# Tuning a nanobody against a Rhodospirillales toxin

The surface this nanobody covered on its target, a toxin from Rhodospirillales, consisted of one face of a helix, the loop following it and a nearby strand. All structures and effects described here were computed, with designs judged at their predicted interface, and none was measured.

Toxin sequence: MDGIAEYIARDNPSRGFSFVAEIQGTLHLLAENPLAGRDRSEIKEGLRSFPHGNYVVFYRPLPDGIVVLRVIHGSRDHKRMF

Starting nanobody: QVQLVESGGGLAQAGGSLRLSCAASGRTSLIYIVAWFRQPPGKEREFVAAGFWSDGSTYYADSVKGRFTISRDNAKNTVYLQMNSLKPEDTAVYYCAAWARVSPGSLKFYSYWGQGTQVTVSS

Numbering runs sequentially along each chain, without an antibody scheme. Replacements were always in the nanobody, and the residues named as their contacts belong to the toxin. Each mutant was built from and compared with the current lead, initially the starting design.

## Serine 111 to arginine

Ser111 in CDR3 hydrogen-bonded to Glu32 on the toxin helix. The mutant ranked far lower, and no reliable complex was predicted. Arginine could in principle pair with glutamate, but was probably too long for this spot.

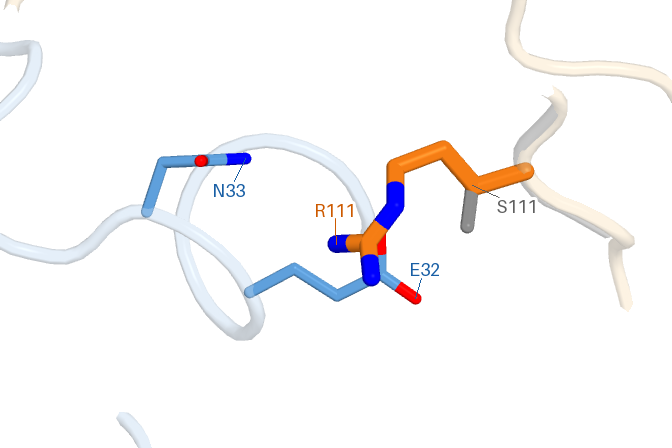
Serine 111 to arginine, overlaid on the earlier pose near toxin Glu32 and Asn33, with the old side chain gray, the new orange and toxin residues blue. Throughout, dashed lines are the polar contacts of just the one model drawn; the text goes by what most predictions agree on, which may be fewer bonds.

## Phenylalanine 52 to leucine

Phe52 in CDR2 grazed Thr26 and the strand from Phe50 to His52. Predicted affinity was essentially unchanged, and the lead stood. Leucine packed against His52, perhaps offsetting the loss of the hydrogen bonds from nanobody Tyr32 to His52 and from the Phe109 backbone to His28.

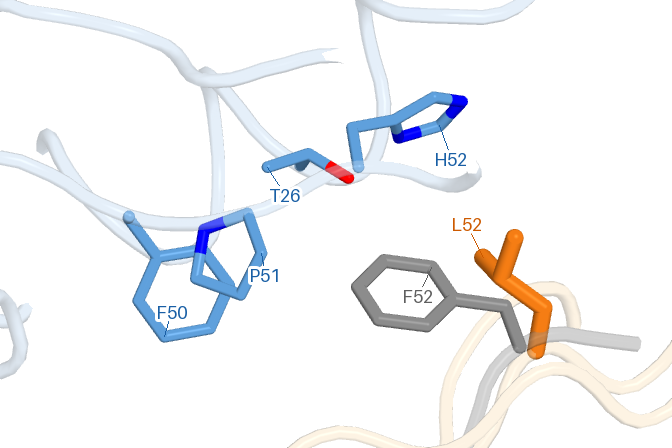
Phenylalanine 52 to leucine, with toxin Thr26, Phe50, Pro51 and His52.

## Leucine 107 to glutamate, phenylalanine 109 to tyrosine, serine 111 to glutamine

In CDR3, Leu107 rested on Ala21, Phe109 covered Gln24, Gly25 and His28, and Ser111 bonded to Glu32. Predicted affinity decreased sharply, with no credible pose. Lengthening residue 111 was again a suspect, though the replacements could not be separated.

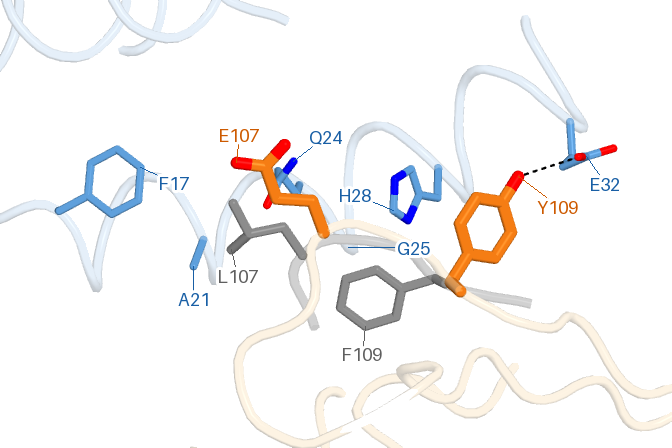
Phenylalanine 109 to tyrosine and leucine 107 to glutamate, near toxin Ala21, Gln24, Gly25 and His28.

## Alanine 35 to tryptophan, tryptophan 99 to phenylalanine, phenylalanine 109 to glutamate, serine 111 to alanine

Ala35 in CDR1 brushed Leu29. Trp99 in CDR3 and Phe109 lay against the helix, while Trp99 and Ser111 both hydrogen-bonded to Glu32. This mutant ranked far lower and could not be placed confidently. Removing both of those donors may have left the carboxylate unsatisfied.

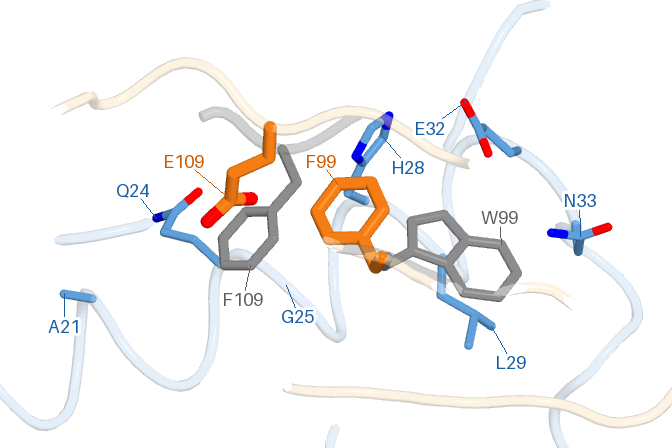
Tryptophan 99 to phenylalanine and phenylalanine 109 to glutamate, overlaid on the earlier pose near toxin His28, Leu29 and Glu32.

## Tyrosine 32 to valine, isoleucine 33 to leucine, alanine 35 to asparagine, tyrosine 59 to leucine

In CDR1, Tyr32 touched Glu22, Gly25 and His52, Ile33 met Thr26 and Leu29, and Ala35 bordered Leu29. Tyr59 in CDR2 lay on Arg38, Phe50 and Pro51. Predicted affinity decreased steeply, leaving no dependable pose. Disturbing helix and strand contacts together was probably too much.

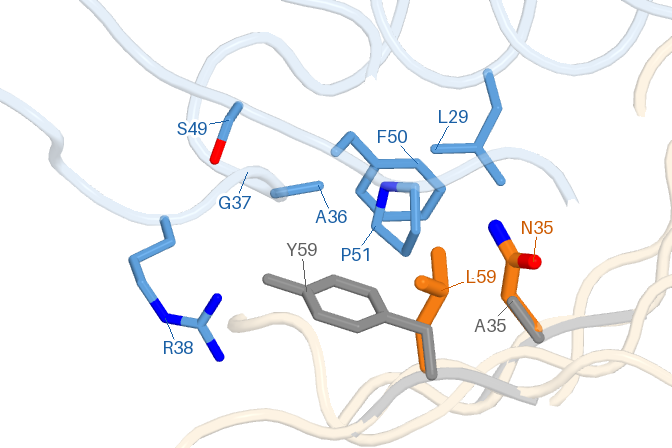
Tyrosine 59 to leucine and alanine 35 to asparagine, overlaid on the earlier pose near toxin Leu29, Arg38, Phe50 and Pro51.

## Aspartate 55 to isoleucine

Asp55 in CDR2 only skimmed Gly53. The mutant ranked higher and became the current lead. Isoleucine touched His52 and Gly53 lightly, too little to explain the gain. Shedding a charge at the rim may have helped, as may the easing of a repulsion between nanobody Lys65 and toxin Arg38, although Phe109 lost its backbone hydrogen bond.

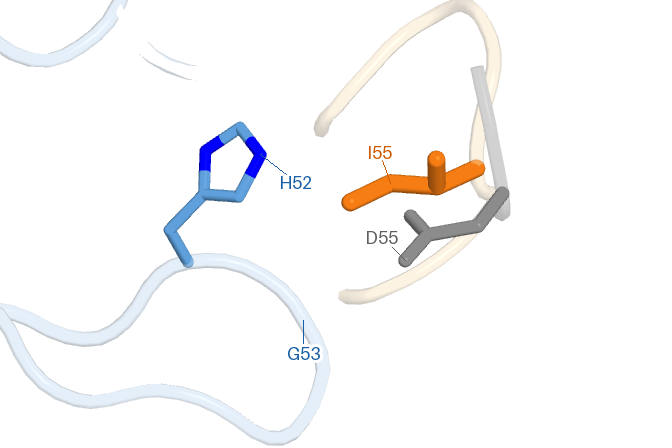
Aspartate 55 to isoleucine, beside toxin His52 and Gly53.

## Leucine 107 to isoleucine

Leu107 now packed against Phe17 and Ala21. The ranking held level, so leucine stayed. Isoleucine kept only Ala21, while the Phe109 backbone bond returned, suggesting that the exact shape here mattered little.

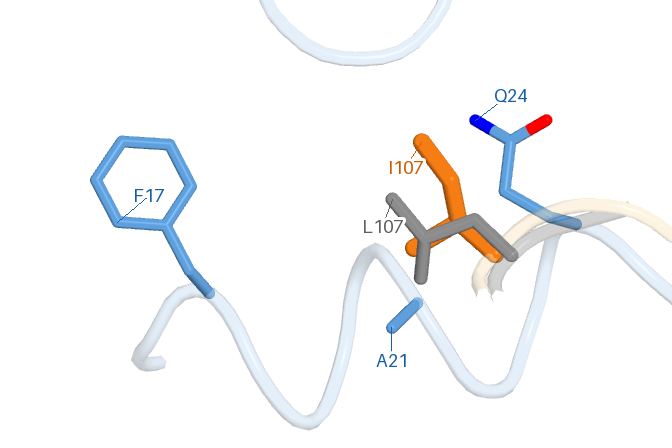
Leucine 107 to isoleucine, with toxin Phe17, Ala21 and Gln24.

## Phenylalanine 52 to glutamine, arginine 101 to glutamine, serine 103 to alanine

Phe52 rested on Phe50, and in CDR3 Arg101 grazed Ala21 while Ser103 had no lasting contact. Predicted affinity increased, and all three were carried forward. Gln52 hydrogen-bonded to Thr26 and the backbone of Pro51 and Gly53, whereas Gln101 and Ala103 made no stable contact. The new bonds were a plausible cause, but were not tested alone.

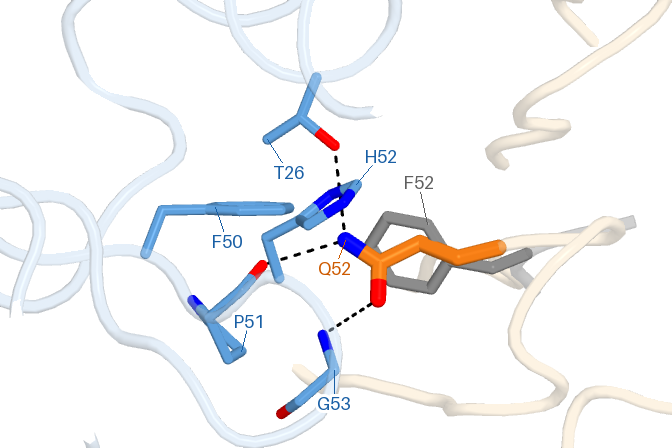
Phenylalanine 52 to glutamine, with toxin Thr26 and Phe50 through Gly53.

## Tyrosine 59 to leucine

Tyr59 hydrogen-bonded to the Arg38 backbone and packed on Phe50 and Pro51. The mutant ranked lower and was dropped. Leucine preserved the packing but could not bond to the loop, which likely accounted for the cost.

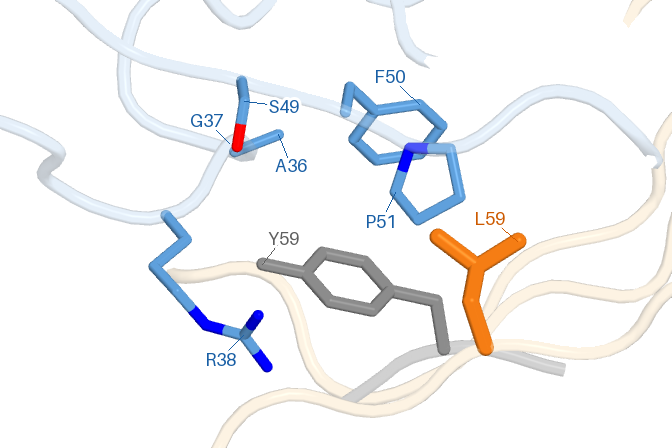
Tyrosine 59 to leucine, near toxin Arg38, Phe50 and Pro51.

## Tyrosine 59 to arginine

The same tyrosine, bridging loop and strand, was replaced again. Predicted affinity stayed about the same, and tyrosine was retained. Arginine packed on Gly37, Arg38, Phe50 and Pro51 and bonded to the Ala36 backbone. A long side chain with a donor tip apparently sufficed, despite the like charge of Arg38 nearby.

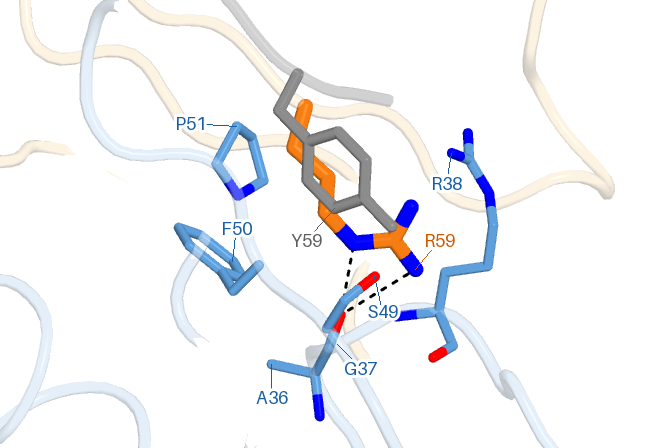
Tyrosine 59 to arginine, near toxin Ala36, Arg38, Phe50 and Pro51.

## Tyrosine 32 to aspartate, serine 57 to threonine, tyrosine 59 to arginine, serine 111 to valine

Tyr32 leaned on Glu22, Ser57 in CDR2 skimmed Gly53, Tyr59 spanned loop and strand, and Ser111 bonded to Glu32. The mutant ranked far lower, without a trustworthy pose. Since Arg59 alone had been tolerated, likelier causes were an acid beside toxin Glu22 or the missing hydroxyl at 111.

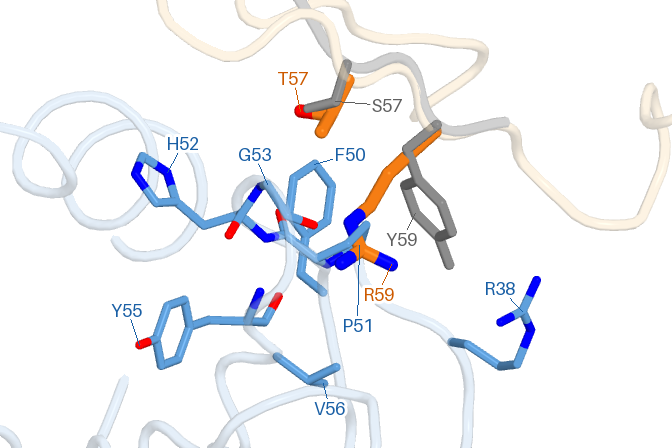
Tyrosine 59 to arginine and serine 57 to threonine, overlaid on the earlier pose near toxin Arg38, Phe50, Pro51 and Gly53.

## Tyrosine 32 to serine, glutamine 52 to phenylalanine, tryptophan 53 to isoleucine, phenylalanine 109 to tyrosine

Tyr32 touched Glu22, Gln52 bonded to Thr26, Pro51 and Gly53, its neighbor Trp53 had no steady partner, and Phe109 covered Gln24, Gly25 and His28. Predicted affinity increased, making this the current lead.

Tyr109 kept the ring's packing and added a hydrogen bond to the Ala21 backbone. The restored Phe52 packed on Phe50 and His52, so glutamine's bonds were dispensable in this setting. Ser32 and Ile53 made no lasting contact, but nanobody Ser54 now bonded to toxin Glu22. The added bonds to the helix may have helped, though no replacement was isolated.

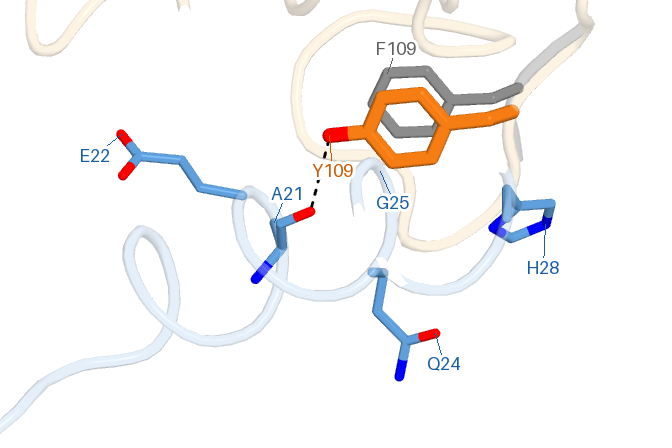
Phenylalanine 109 to tyrosine, with toxin Ala21, Gln24, Gly25 and His28.

## Alanine 50 to tryptophan

Ala50 in CDR2 lay just within reach of toxin Phe50. A large decrease in predicted affinity followed, and no convincing complex formed. The indole probably had no room against the strand.

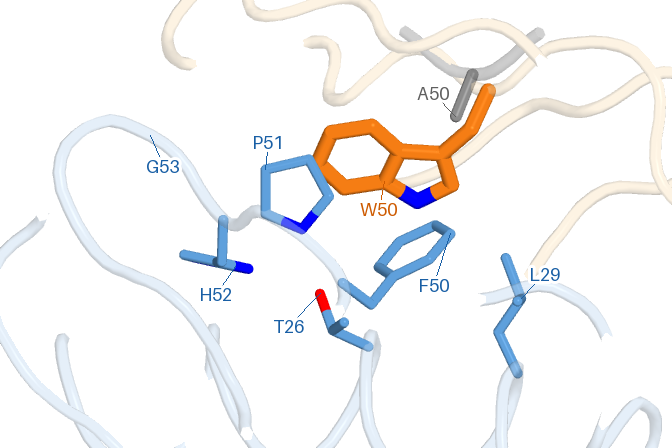
Alanine 50 to tryptophan, near toxin Thr26, Leu29 and Phe50.

## Tyrosine 59 to glutamine, serine 106 to valine, lysine 108 to leucine, tyrosine 109 to tryptophan

Tyr59 packed on Phe50 and Pro51. In CDR3, Ser106 and Lys108 grazed Ala21 and His28 respectively, and Tyr109 lay on the helix, bonded to Ala21. The mutant ranked far lower. Gln59 kept only Pro51, Val106 and Leu108 lost touch, and Trp109 packed without the bond. Losses at both strand and helix probably added up.

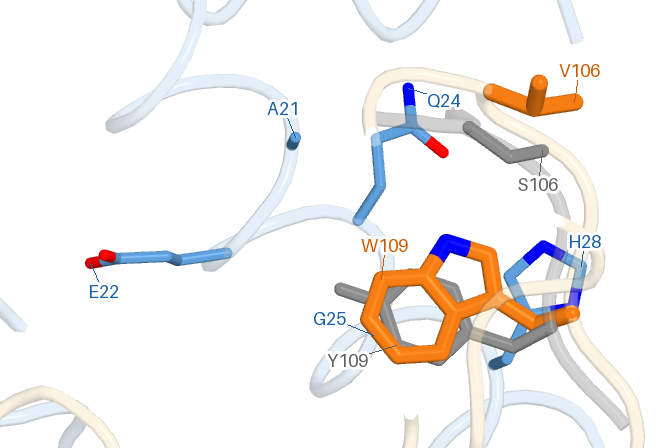
Tyrosine 109 to tryptophan and serine 106 to valine, near toxin Ala21, Gln24, Gly25 and His28.

## Alanine 50 to serine, phenylalanine 52 to tyrosine, glycine 105 to alanine, serine 106 to lysine

Ala50 bordered Phe50, Phe52 packed on Phe50 and His52, and Gly105 and Ser106 brushed Ala21. Predicted affinity decreased, so the lead stood. Tyr52 traded Phe50 packing for a bond to the Pro51 backbone, while Ser50 and Lys106 remained marginal and Ala105 lost contact. Extra polarity beside toxin Phe50 may have been unfavorable.

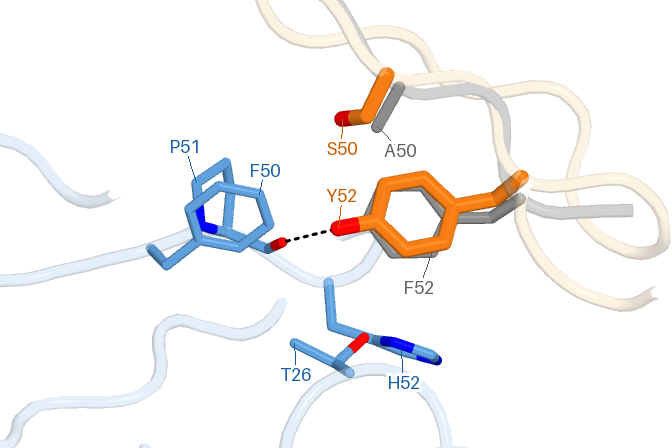
Phenylalanine 52 to tyrosine and alanine 50 to serine, near toxin Phe50, Pro51 and His52.

## Lysine 108 to arginine

Lys108 made only glancing contact with His28. The mutant ranked about the same and was not adopted. Arginine kept both the charge and the faint contact, consistent with a peripheral position.

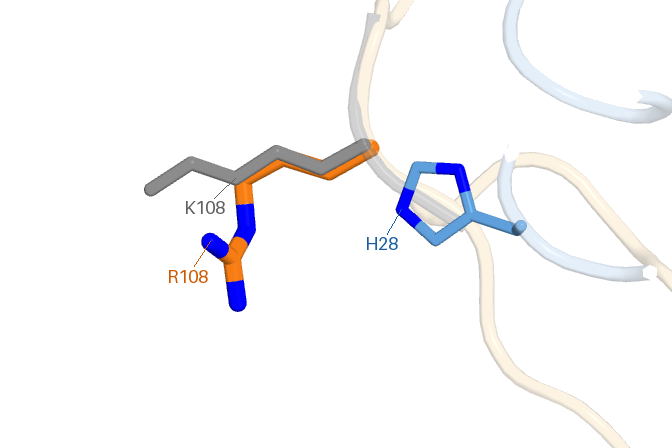
Lysine 108 to arginine, beside toxin His28.

## Leucine 107 to glycine

Leu107 by now packed against Val20, Ala21 and Gln24. Predicted affinity hardly moved, and leucine remained. Glycine merely skimmed Met1, Ala21, Gln24 and His28, so leucine's packing apparently contributed little.

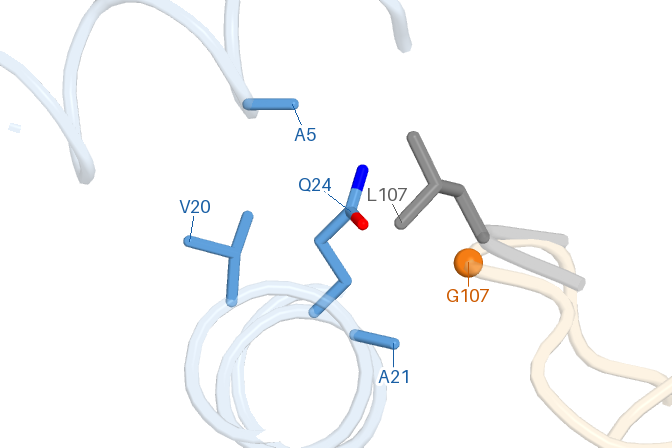
Leucine 107 to glycine, near toxin Val20, Ala21 and Gln24.

## Serine 57 to tyrosine, tyrosine 59 to proline, leucine 107 to glutamine

Ser57 grazed Gly53, Tyr59 lay on Phe50 and Pro51, and Leu107 met the helix. This mutant ranked lower and was set aside. Tyr57 gained packing from Pro51 to Gly53, Pro59 still met the strand, and Gln107 kept Ala21 and Gln24. The contacts did not explain the decline, though proline may have strained the nanobody backbone.

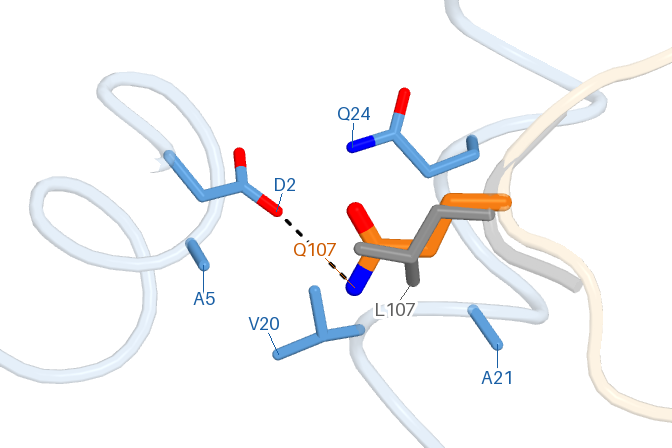
Leucine 107 to glutamine, near toxin Val20, Ala21 and Gln24.

## Isoleucine 33 to methionine, serine 54 to asparagine, serine 57 to asparagine, tyrosine 109 to histidine

Ile33 packed on Gly25 and Thr26, Ser54 bonded to Glu22, Ser57 skimmed Gly53, and Tyr109 bonded to Ala21. Predicted affinity decreased greatly. Met33 shifted to Thr26 and Leu29, Asn57 packed on Gly53, and His109 bonded to Gly25 and His28. The bonds to Glu22 and Ala21 were gone, and the new contacts apparently could not compensate.

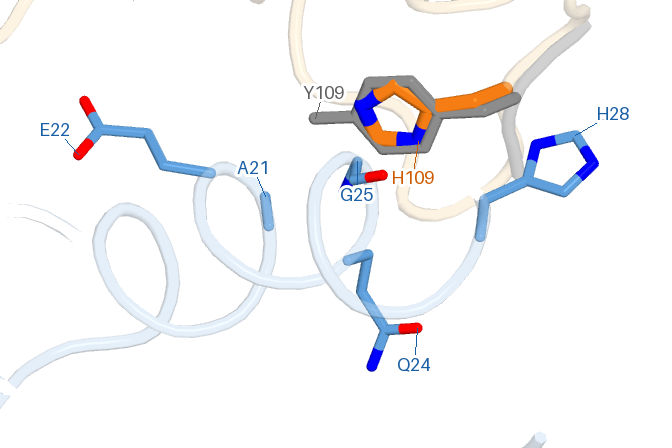
Tyrosine 109 to histidine, near toxin Ala21, Gly25 and His28.

## The resulting design and the toxin's preferences

The best design was the lead that introduced Ser32, Ile53 and Tyr109, carrying Ile55, Gln101 and Ala103 from earlier mutants. It ranked far higher than the start, with a confidently predicted interface.

Final nanobody: QVQLVESGGGLAQAGGSLRLSCAASGRTSLISIVAWFRQPPGKEREFVAAGFISIGSTYYADSVKGRFTISRDNAKNTVYLQMNSLKPEDTAVYYCAAWAQVAPGSLKYYSYWGQGTQVTVSS

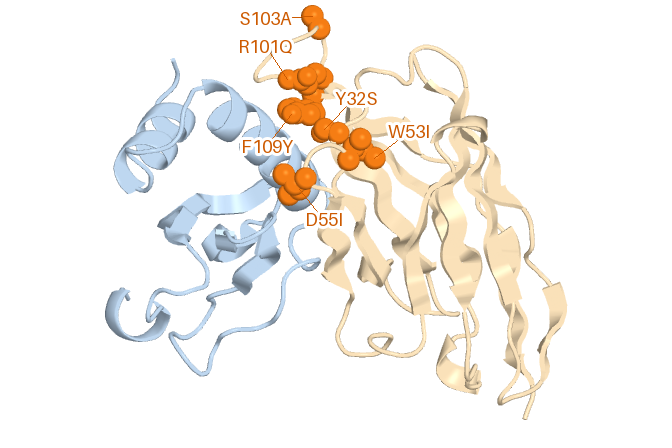
The final complex, with the toxin pale blue, the nanobody pale orange and side chains differing from the start as orange spheres.

Along the toxin helix, the predictions favored aromatic cover and well-placed donors. Nanobody Tyr109 lay over Gln24, Gly25 and His28 with a bond to Ala21, Trp99 covered His28 and Leu29, and Ile33 met Gly25 and Thr26. Trp99 and the small Ser111 bonded to Glu32, and Ser54 to Glu22.

At the strand, they favored a small residue at nanobody position 50, isoleucine over aspartate at 55, and tyrosine or arginine over leucine at 59. Position 52 accepted phenylalanine, leucine or glutamine, depending on context. The framework held the toxin loop, with Phe37, Arg45 and Trp113 at Asn33, Phe47 on Ala36 and Phe50, and Asp62 paired with Arg38, although these were never varied.

Nanobody position 107 was forgiving, and 108 took either lysine or arginine. The predictions argued most clearly against bulk at 50 and against disturbing Ser111, since every mutant that replaced it lost a reliable pose.